# Side-chain choices in a minibinder for a bacterial dehydratase

Our target was a putative 3-hydroxyacyl-thioester dehydratase from bacteria. The site was built largely from loops carrying prolines, glycines and aromatic rings, with neighbouring helices and a positively charged stretch of strand.

Here is the target: MIEGIAGLKELVGEHLGYSPYTTVTQEQVQLFADATGDQQWIHVDVERAKSGPFGGPIAHGYLTLSLGPMLSPQIFAVTGIAMGVNYGAGKIRFPSPVPVGSNVRLGVTLKAVDDIDGGAQVTQEFVFEVEGASKPSCVAEVIFRYYE

And here is the starting minibinder, 65 residues long: GELKAEAFPTEDDYETYLGHREMALKRNLQMRDNGEITEEQVKEAMDMLDAMFAEKVKNGEALDF

Modelled complex:
Amino acid sequence: MIEGIAGLKELVGEHLGYSPYTTVTQEQVQLFADATGDQQWIHVDVERAKSGPFGGPIAHGYLTLSLGPMLSPQIFAVTGIAMGVNYGAGKIRFPSPVPVGSNVRLGVTLKAVDDIDGGAQVTQEFVFEVEGASKPSCVAEVIFRYYE
Amino acid sequence: GELKAEAFPTEDDYETYLGHREMALKRNLQMRDNGEITEEQVKEAMDMLDAMFAEKVKNGEALDF
């Protein structure tokens, strides 16, 4: 537990840790495709994807990023916050794919904490990793606003 | 064939290609080693990956999937 905005400020520049691994399943990928309309064959056409460039289906890059709200609370939490806002994002990259069936985790680095009226704007770097891979599957600057 | 850095608009785009290619190669070599595909099929898969990235770059399309 991080004690309020003051606690966050003490940790600027620190790596806050890693989530446990979670398995990315074909069911999840199909649900994401249905919800978003991104039905590209490389994600959902399992038989075609097996003969495709990746030797099987891969998750959407945005699905990987969307795991953040589920994985981030398993790394850290902040006390004394009345409201948190998913404010936005800076640069987002997808350097490597997530094969369906892979185990993925999130690592978080706290980049900045800037005062705003009634709270703070908190900039974090999310790095998503496939177990055993040499490169991350997603690197994203994410921006939250915490109001006390 | 394998694309060179000069084919990509930015170094980040080239790095993304290399990361996808590395994972694809690892997966296809594992399938070959398991007896599921032949060496020729590995080459075909990697040619397909290279062509897919070349087409996205030519069309100004994003390299994320």

The binder met the site with two helices and its terminal loop. All structures and outcomes here were computed rather than measured, so experiments might tell a different story. We compared each design with the baseline, meaning the best design up to that point.

## 1. M23K

With M23K, predicted affinity fell sharply. The methionine, on the binder's first helix, had rested against target P97 and P99. Lysine gave no reliable bound arrangement, so we could only infer that a charge suited those nonpolar rings poorly.

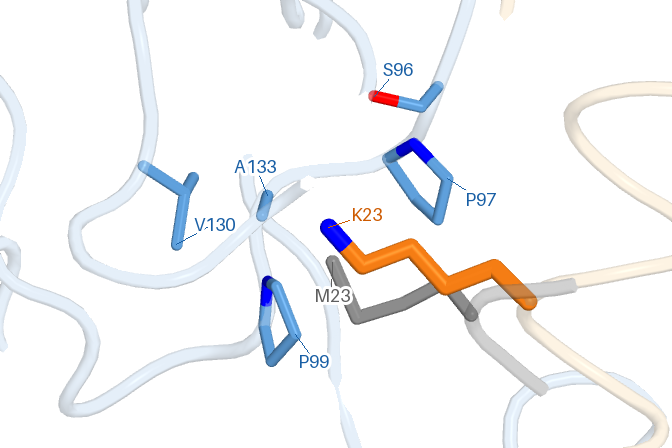
M23K, with the old side chain gray, the new one orange, and target residues including P97 and P99 blue. The close-ups each come from a single predicted structure, whose polar contacts are dashed; only those that persist from model to model count as bonds in the text.

## 2. G19L

G19L was predicted to impair binding severely. In the first helix, glycine had only grazed the target, whereas leucine pressed against its P95 and K135. Binder E22 and K26 lost their hydrogen bonds to the target, suggesting that the bulk displaced the helix.

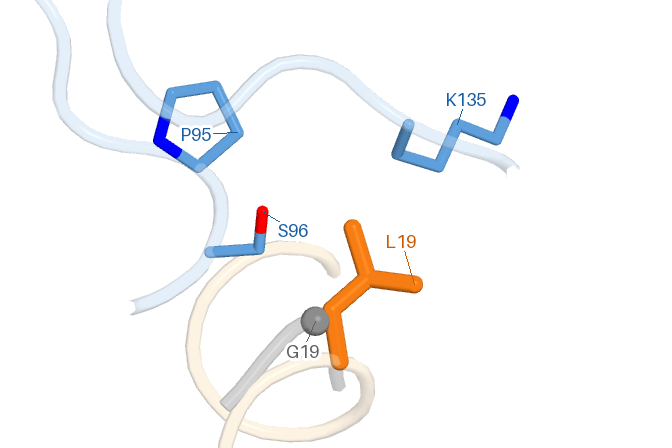
G19L beside target P95, S96 and K135.

## 3. M23W

M23W was predicted to improve binding, and became the baseline. Tryptophan kept target P97 and P99 and also reached F54, while binder E22 traded a hydrogen bond for a salt bridge with target K135. A broad aromatic face probably covered this nonpolar patch better than methionine or lysine.

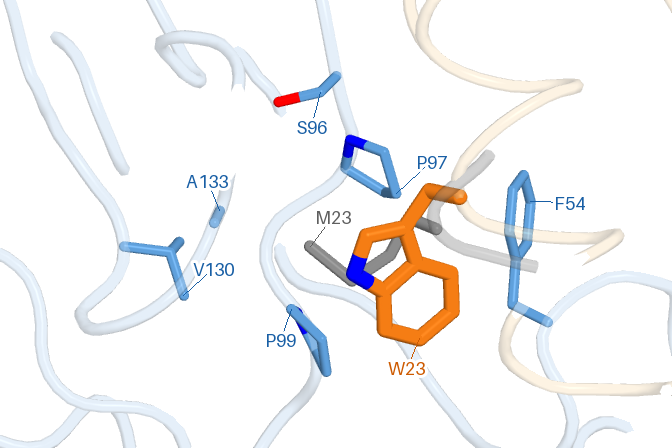
M23W among target residues including F54, P97 and P99.

## 4. T16Y+M48S

Predicted affinity dropped steeply with T16Y+M48S. On the second helix, M48 had lain against target W41, G52 and P53; serine only brushed P53. Tyrosine, like threonine, hardly reached the target, and binder D12 lost its contacts with target K91 and R93. Either substitution could have been responsible.

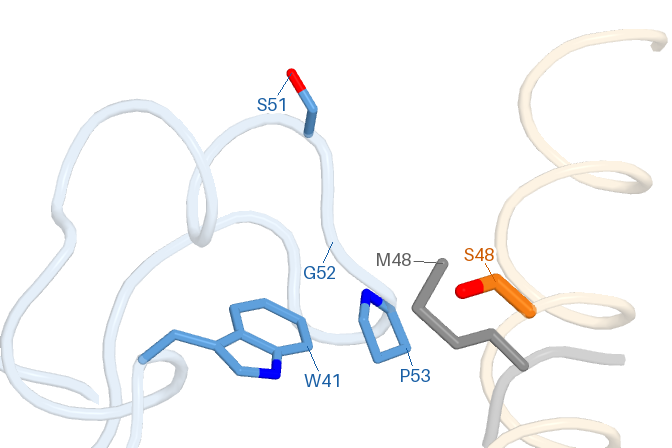
M48S near target W41, G52 and P53.

## 5. F65M

F65M left predicted affinity about level, so the baseline stood. At the binder's tail, methionine lost target I58 but kept I42 and the hydrogen bond to G61. That bond joined two backbones, which may explain the tolerance.

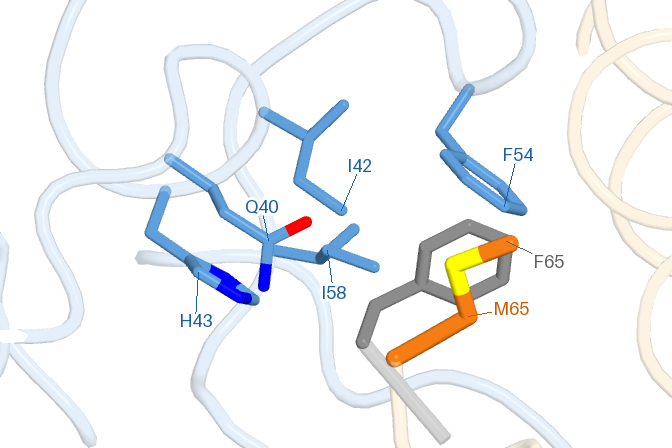
F65M with target residues including I42 and I58.

## 6. E22Y+L49A

E22Y+L49A was predicted to impair binding. Tyrosine gave up the salt bridge to target K135 and found no lasting partner. On the second helix, alanine lost most of leucine's contact with target P53 and F54. Both losses were plausible causes.

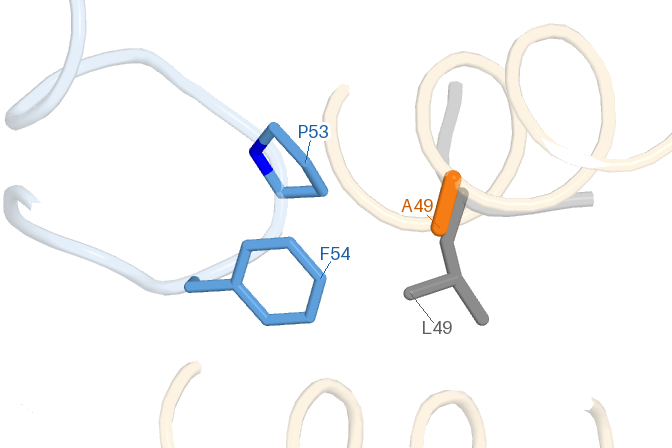
L49A opposite target P53 and F54.

## 7. D12W

With D12W, predicted affinity fell. This first-helix aspartate had touched target K91 and R93 and formed a salt bridge with K91. Tryptophan lay along K91, I92 and R93, but the wider contact apparently could not replace the charge pairing.

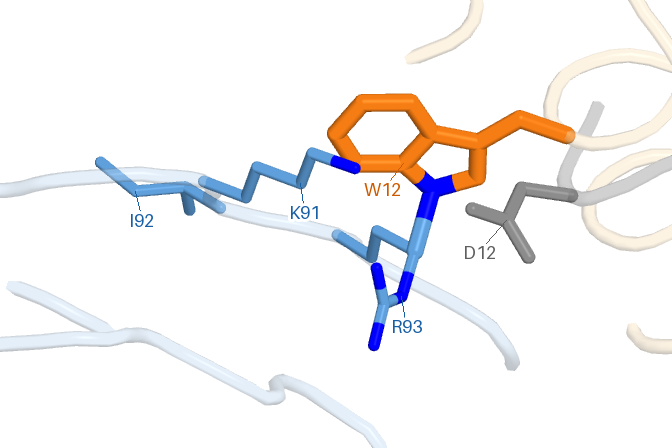
D12W alongside target K91, I92 and R93.

## 8. T16D+A45R

Predicted affinity rose with T16D+A45R, and both were carried forward. The old side chains had scarcely met the target. Now D16 formed a salt bridge with target R93 and settled against F94 and P95. From the second helix, R45 hydrogen-bonded to the backbone of target K50 and lay over S51 and G52. Either or both could have supplied the gain.

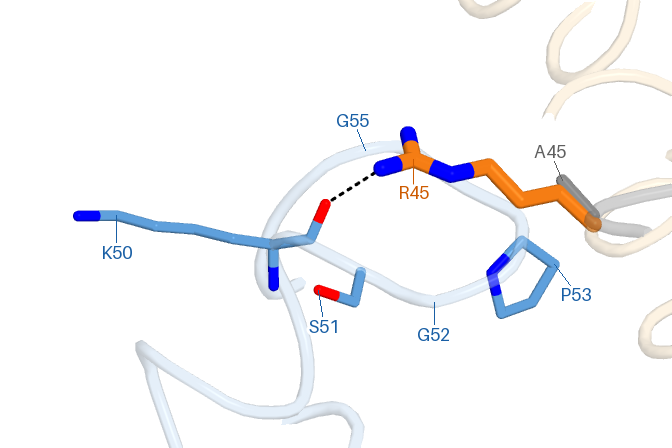
A45R near target K50, S51 and G52.

## 9. G19M

G19M sent predicted affinity far down. Like leucine, methionine pressed on target P95 and K135, and this time binder D16 lost contact with target F94 and P95. Even a flexible side chain seemed too large where glycine let the helix come close.

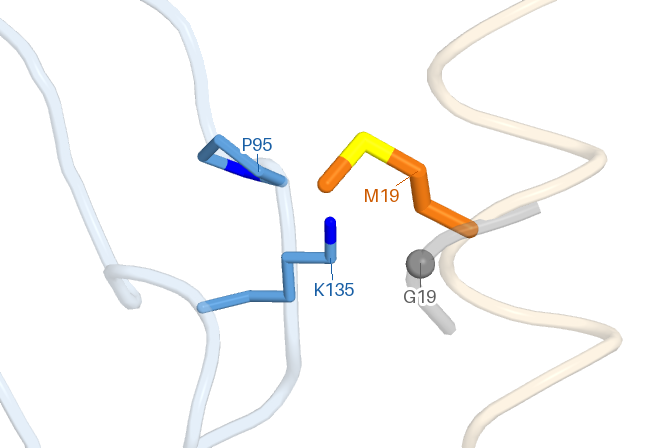
G19M next to target P95 and K135.

## 10. D12E+D16P

D12E+D16P was predicted to impair binding. Glutamate kept the salt bridge to target K91 but lost touch with R93. Proline gave up position 16's bridge to R93 and only skimmed target F94 and P95. It may also have strained the helix, though this design could not separate the two substitutions.

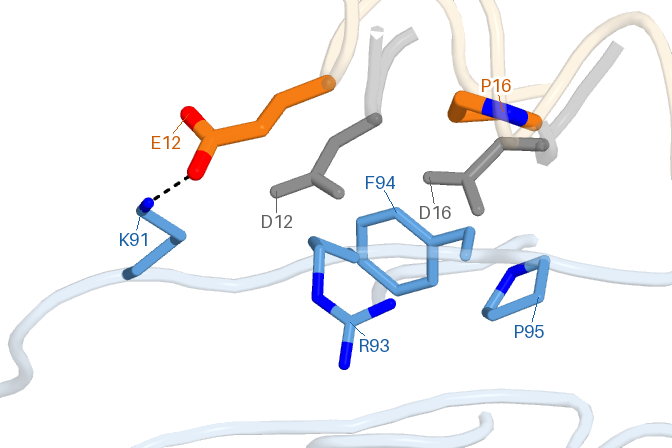
D12E+D16P facing target K91, R93, F94 and P95.

## 11. R45E+F65Y

For R45E+F65Y, predicted affinity declined. Glutamate kept only target G52, losing arginine's hydrogen bond to the K50 backbone, which it could not donate. Tyrosine kept target I42 but lost F54, I58 and the G61 hydrogen bond. The cost could have come from either position.

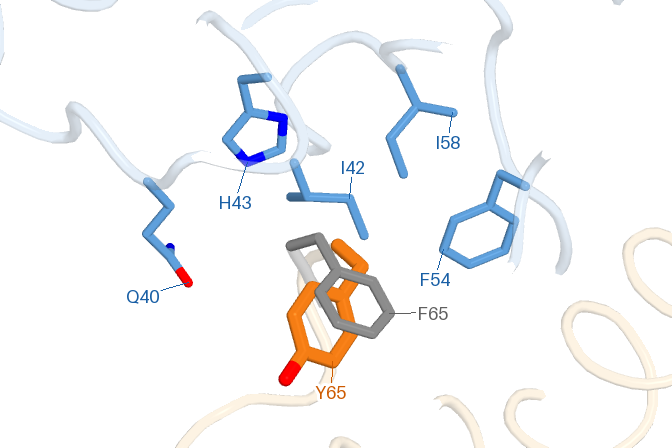
F65Y near target I42, F54 and I58.

## 12. H20N+A62P

H20N+A62P was predicted to improve binding, and the pair joined the baseline. On the first helix, histidine had leaned on target F54, S96 and P97. Asparagine kept S96 and hydrogen-bonded to the F94 backbone, while its own backbone bonded to that of P95. Binder position 62 made no persistent target contact before or after, but proline may have reshaped the tail, where F65 lost its nonpolar contacts. The credit remained unassigned.

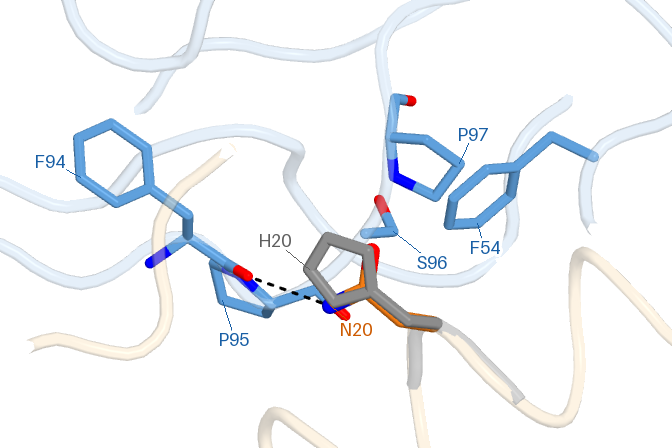
H20N among target F54, F94, P95, S96 and P97.

## 13. D12E+A24I

Predicted affinity fell a long way with D12E+A24I. Glutamate preserved the salt bridges that D12 by then made to target K91 and R93. Isoleucine added target P97 to alanine's contact with F54, but the binder's neighbouring W23 lost F54, hinting at crowding.

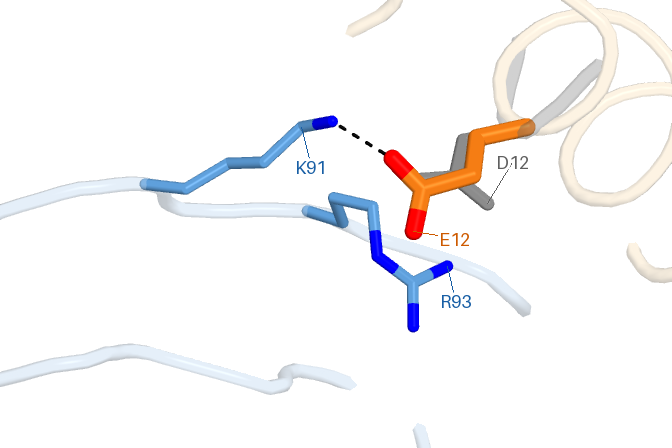
D12E beside target K91 and R93.

## 14. D12E

D12E alone left predicted affinity essentially unchanged, and was not kept. Glutamate held the salt bridge to target K91 and touched R93 without bridging it. This pointed to A24I as the main liability in design 13 and, less directly, to D16P in design 10.

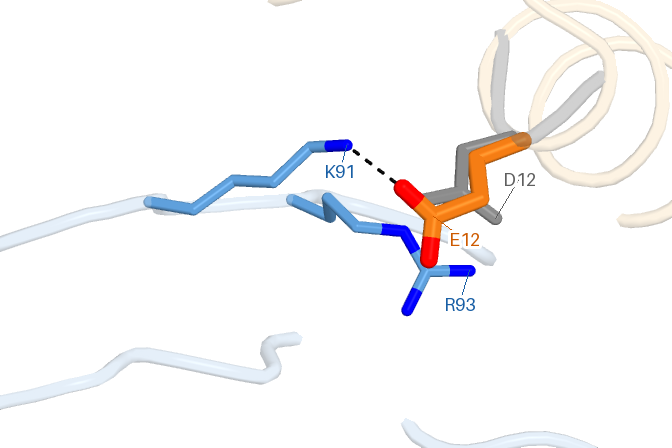
D12E with target K91 and R93.

## 15. D64I

D64I made little difference to predicted binding, so aspartate stayed. In the tail, isoleucine lost the hydrogen bond to the backbone of target G61 but still rested on Y62 and F94. Nonpolar contact with those rings may have compensated.

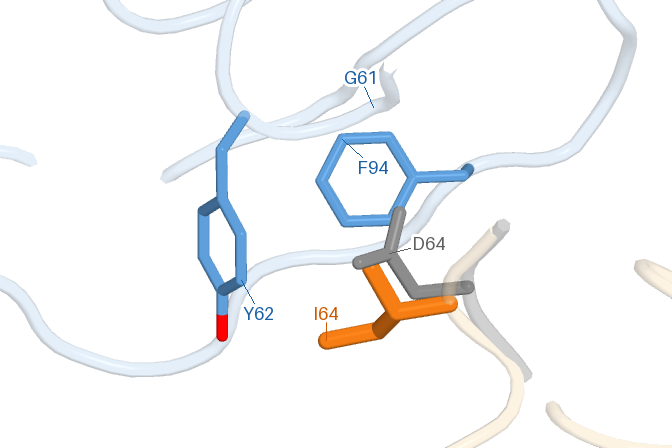
D64I near target G61, Y62 and F94.

## 16. M52R

With M52R, predicted affinity went down. This second-helix position exchanged contact with target P53 for a hydrogen bond to Q40. Although binder F65 regained its nonpolar contacts, a charged group seemed a poor replacement for methionine beside the proline ring.

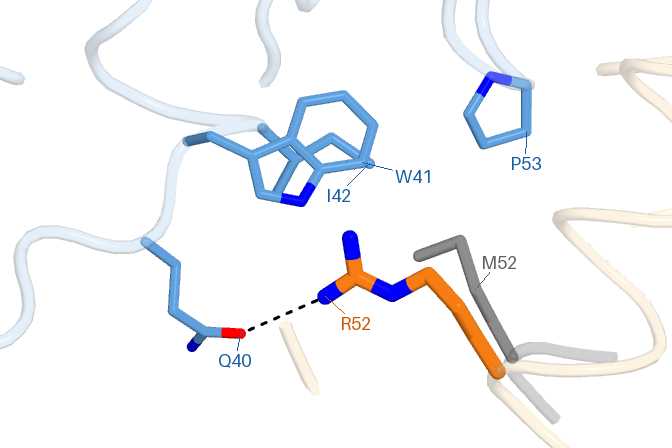
M52R among target Q40, W41, I42 and P53.

## 17. M48W

Predicted affinity held roughly steady with M48W, and the baseline was retained. Tryptophan kept methionine's contacts with target W41 and P53 and added G52. Methionine perhaps already covered most of the useful surface.

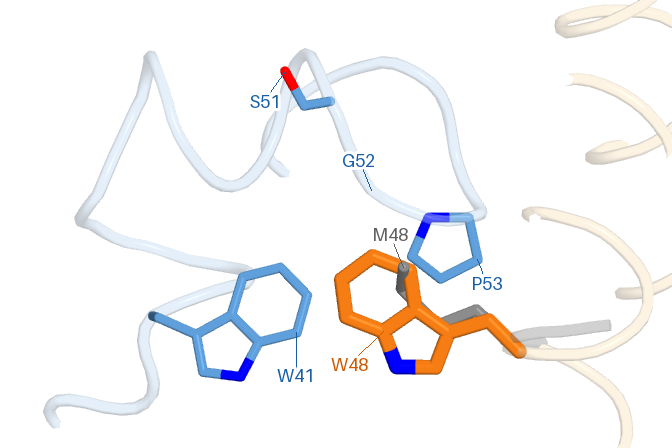
M48W beside target W41, G52 and P53.

## 18. E15L

E15L was predicted to leave binding much as it was, and was not adopted. Both side chains sat at the fringe of target R93 and K135, so this first-helix position probably contributed little.

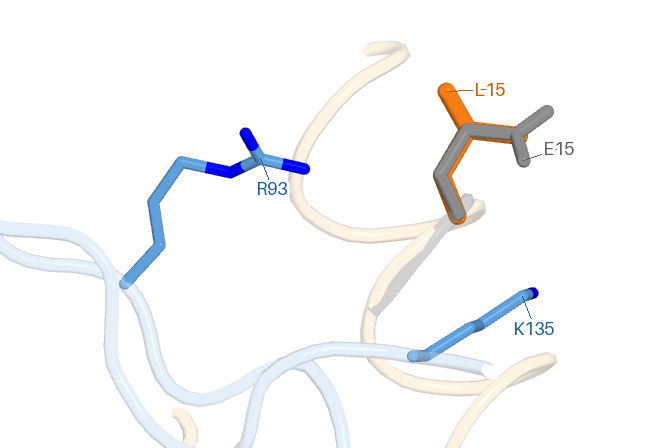
E15L near target R93 and K135.

## What the predictions favored

The best was design 12, which carried T16D+H20N+M23W+A45R+A62P. Its predicted binding was far better than the start's, and its interface was confidently modelled.

Here is its sequence: GELKAEAFPTEDDYEDYLGNREWALKRNLQMRDNGEITEEQVKERMDMLDAMFAEKVKNGEPLDF

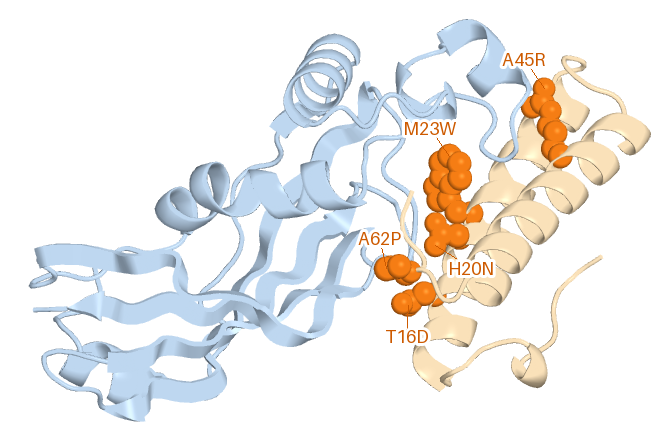
The final complex, with the target pale blue, the binder pale orange, and side chains that differ from the start as orange spheres.

So what did this target want? Along the binder's first helix, the predictions favored acidic side chains at 12 and 16, facing target K91 and R93, and a large aromatic at 23, covering target F54, P97 and P99. The best design also had N20 and N28 bonding to target backbone, and E22 paired with target K135.

On the second helix, they favored sizeable nonpolar residues at 48, 49 and 52 around target P53, and arginine at 45 reaching the backbone of target K50. The evidence at binder positions 16, 20, 22, 45 and 49, and against a small residue at 48, came only from paired substitutions. The tail bonded to target G61 and tolerated isoleucine at 64 or methionine at 65.

The predictions argued against bulk in place of binder G19 and probably A24, against positive charge at 23 or 52, and against giving up the acid at 12.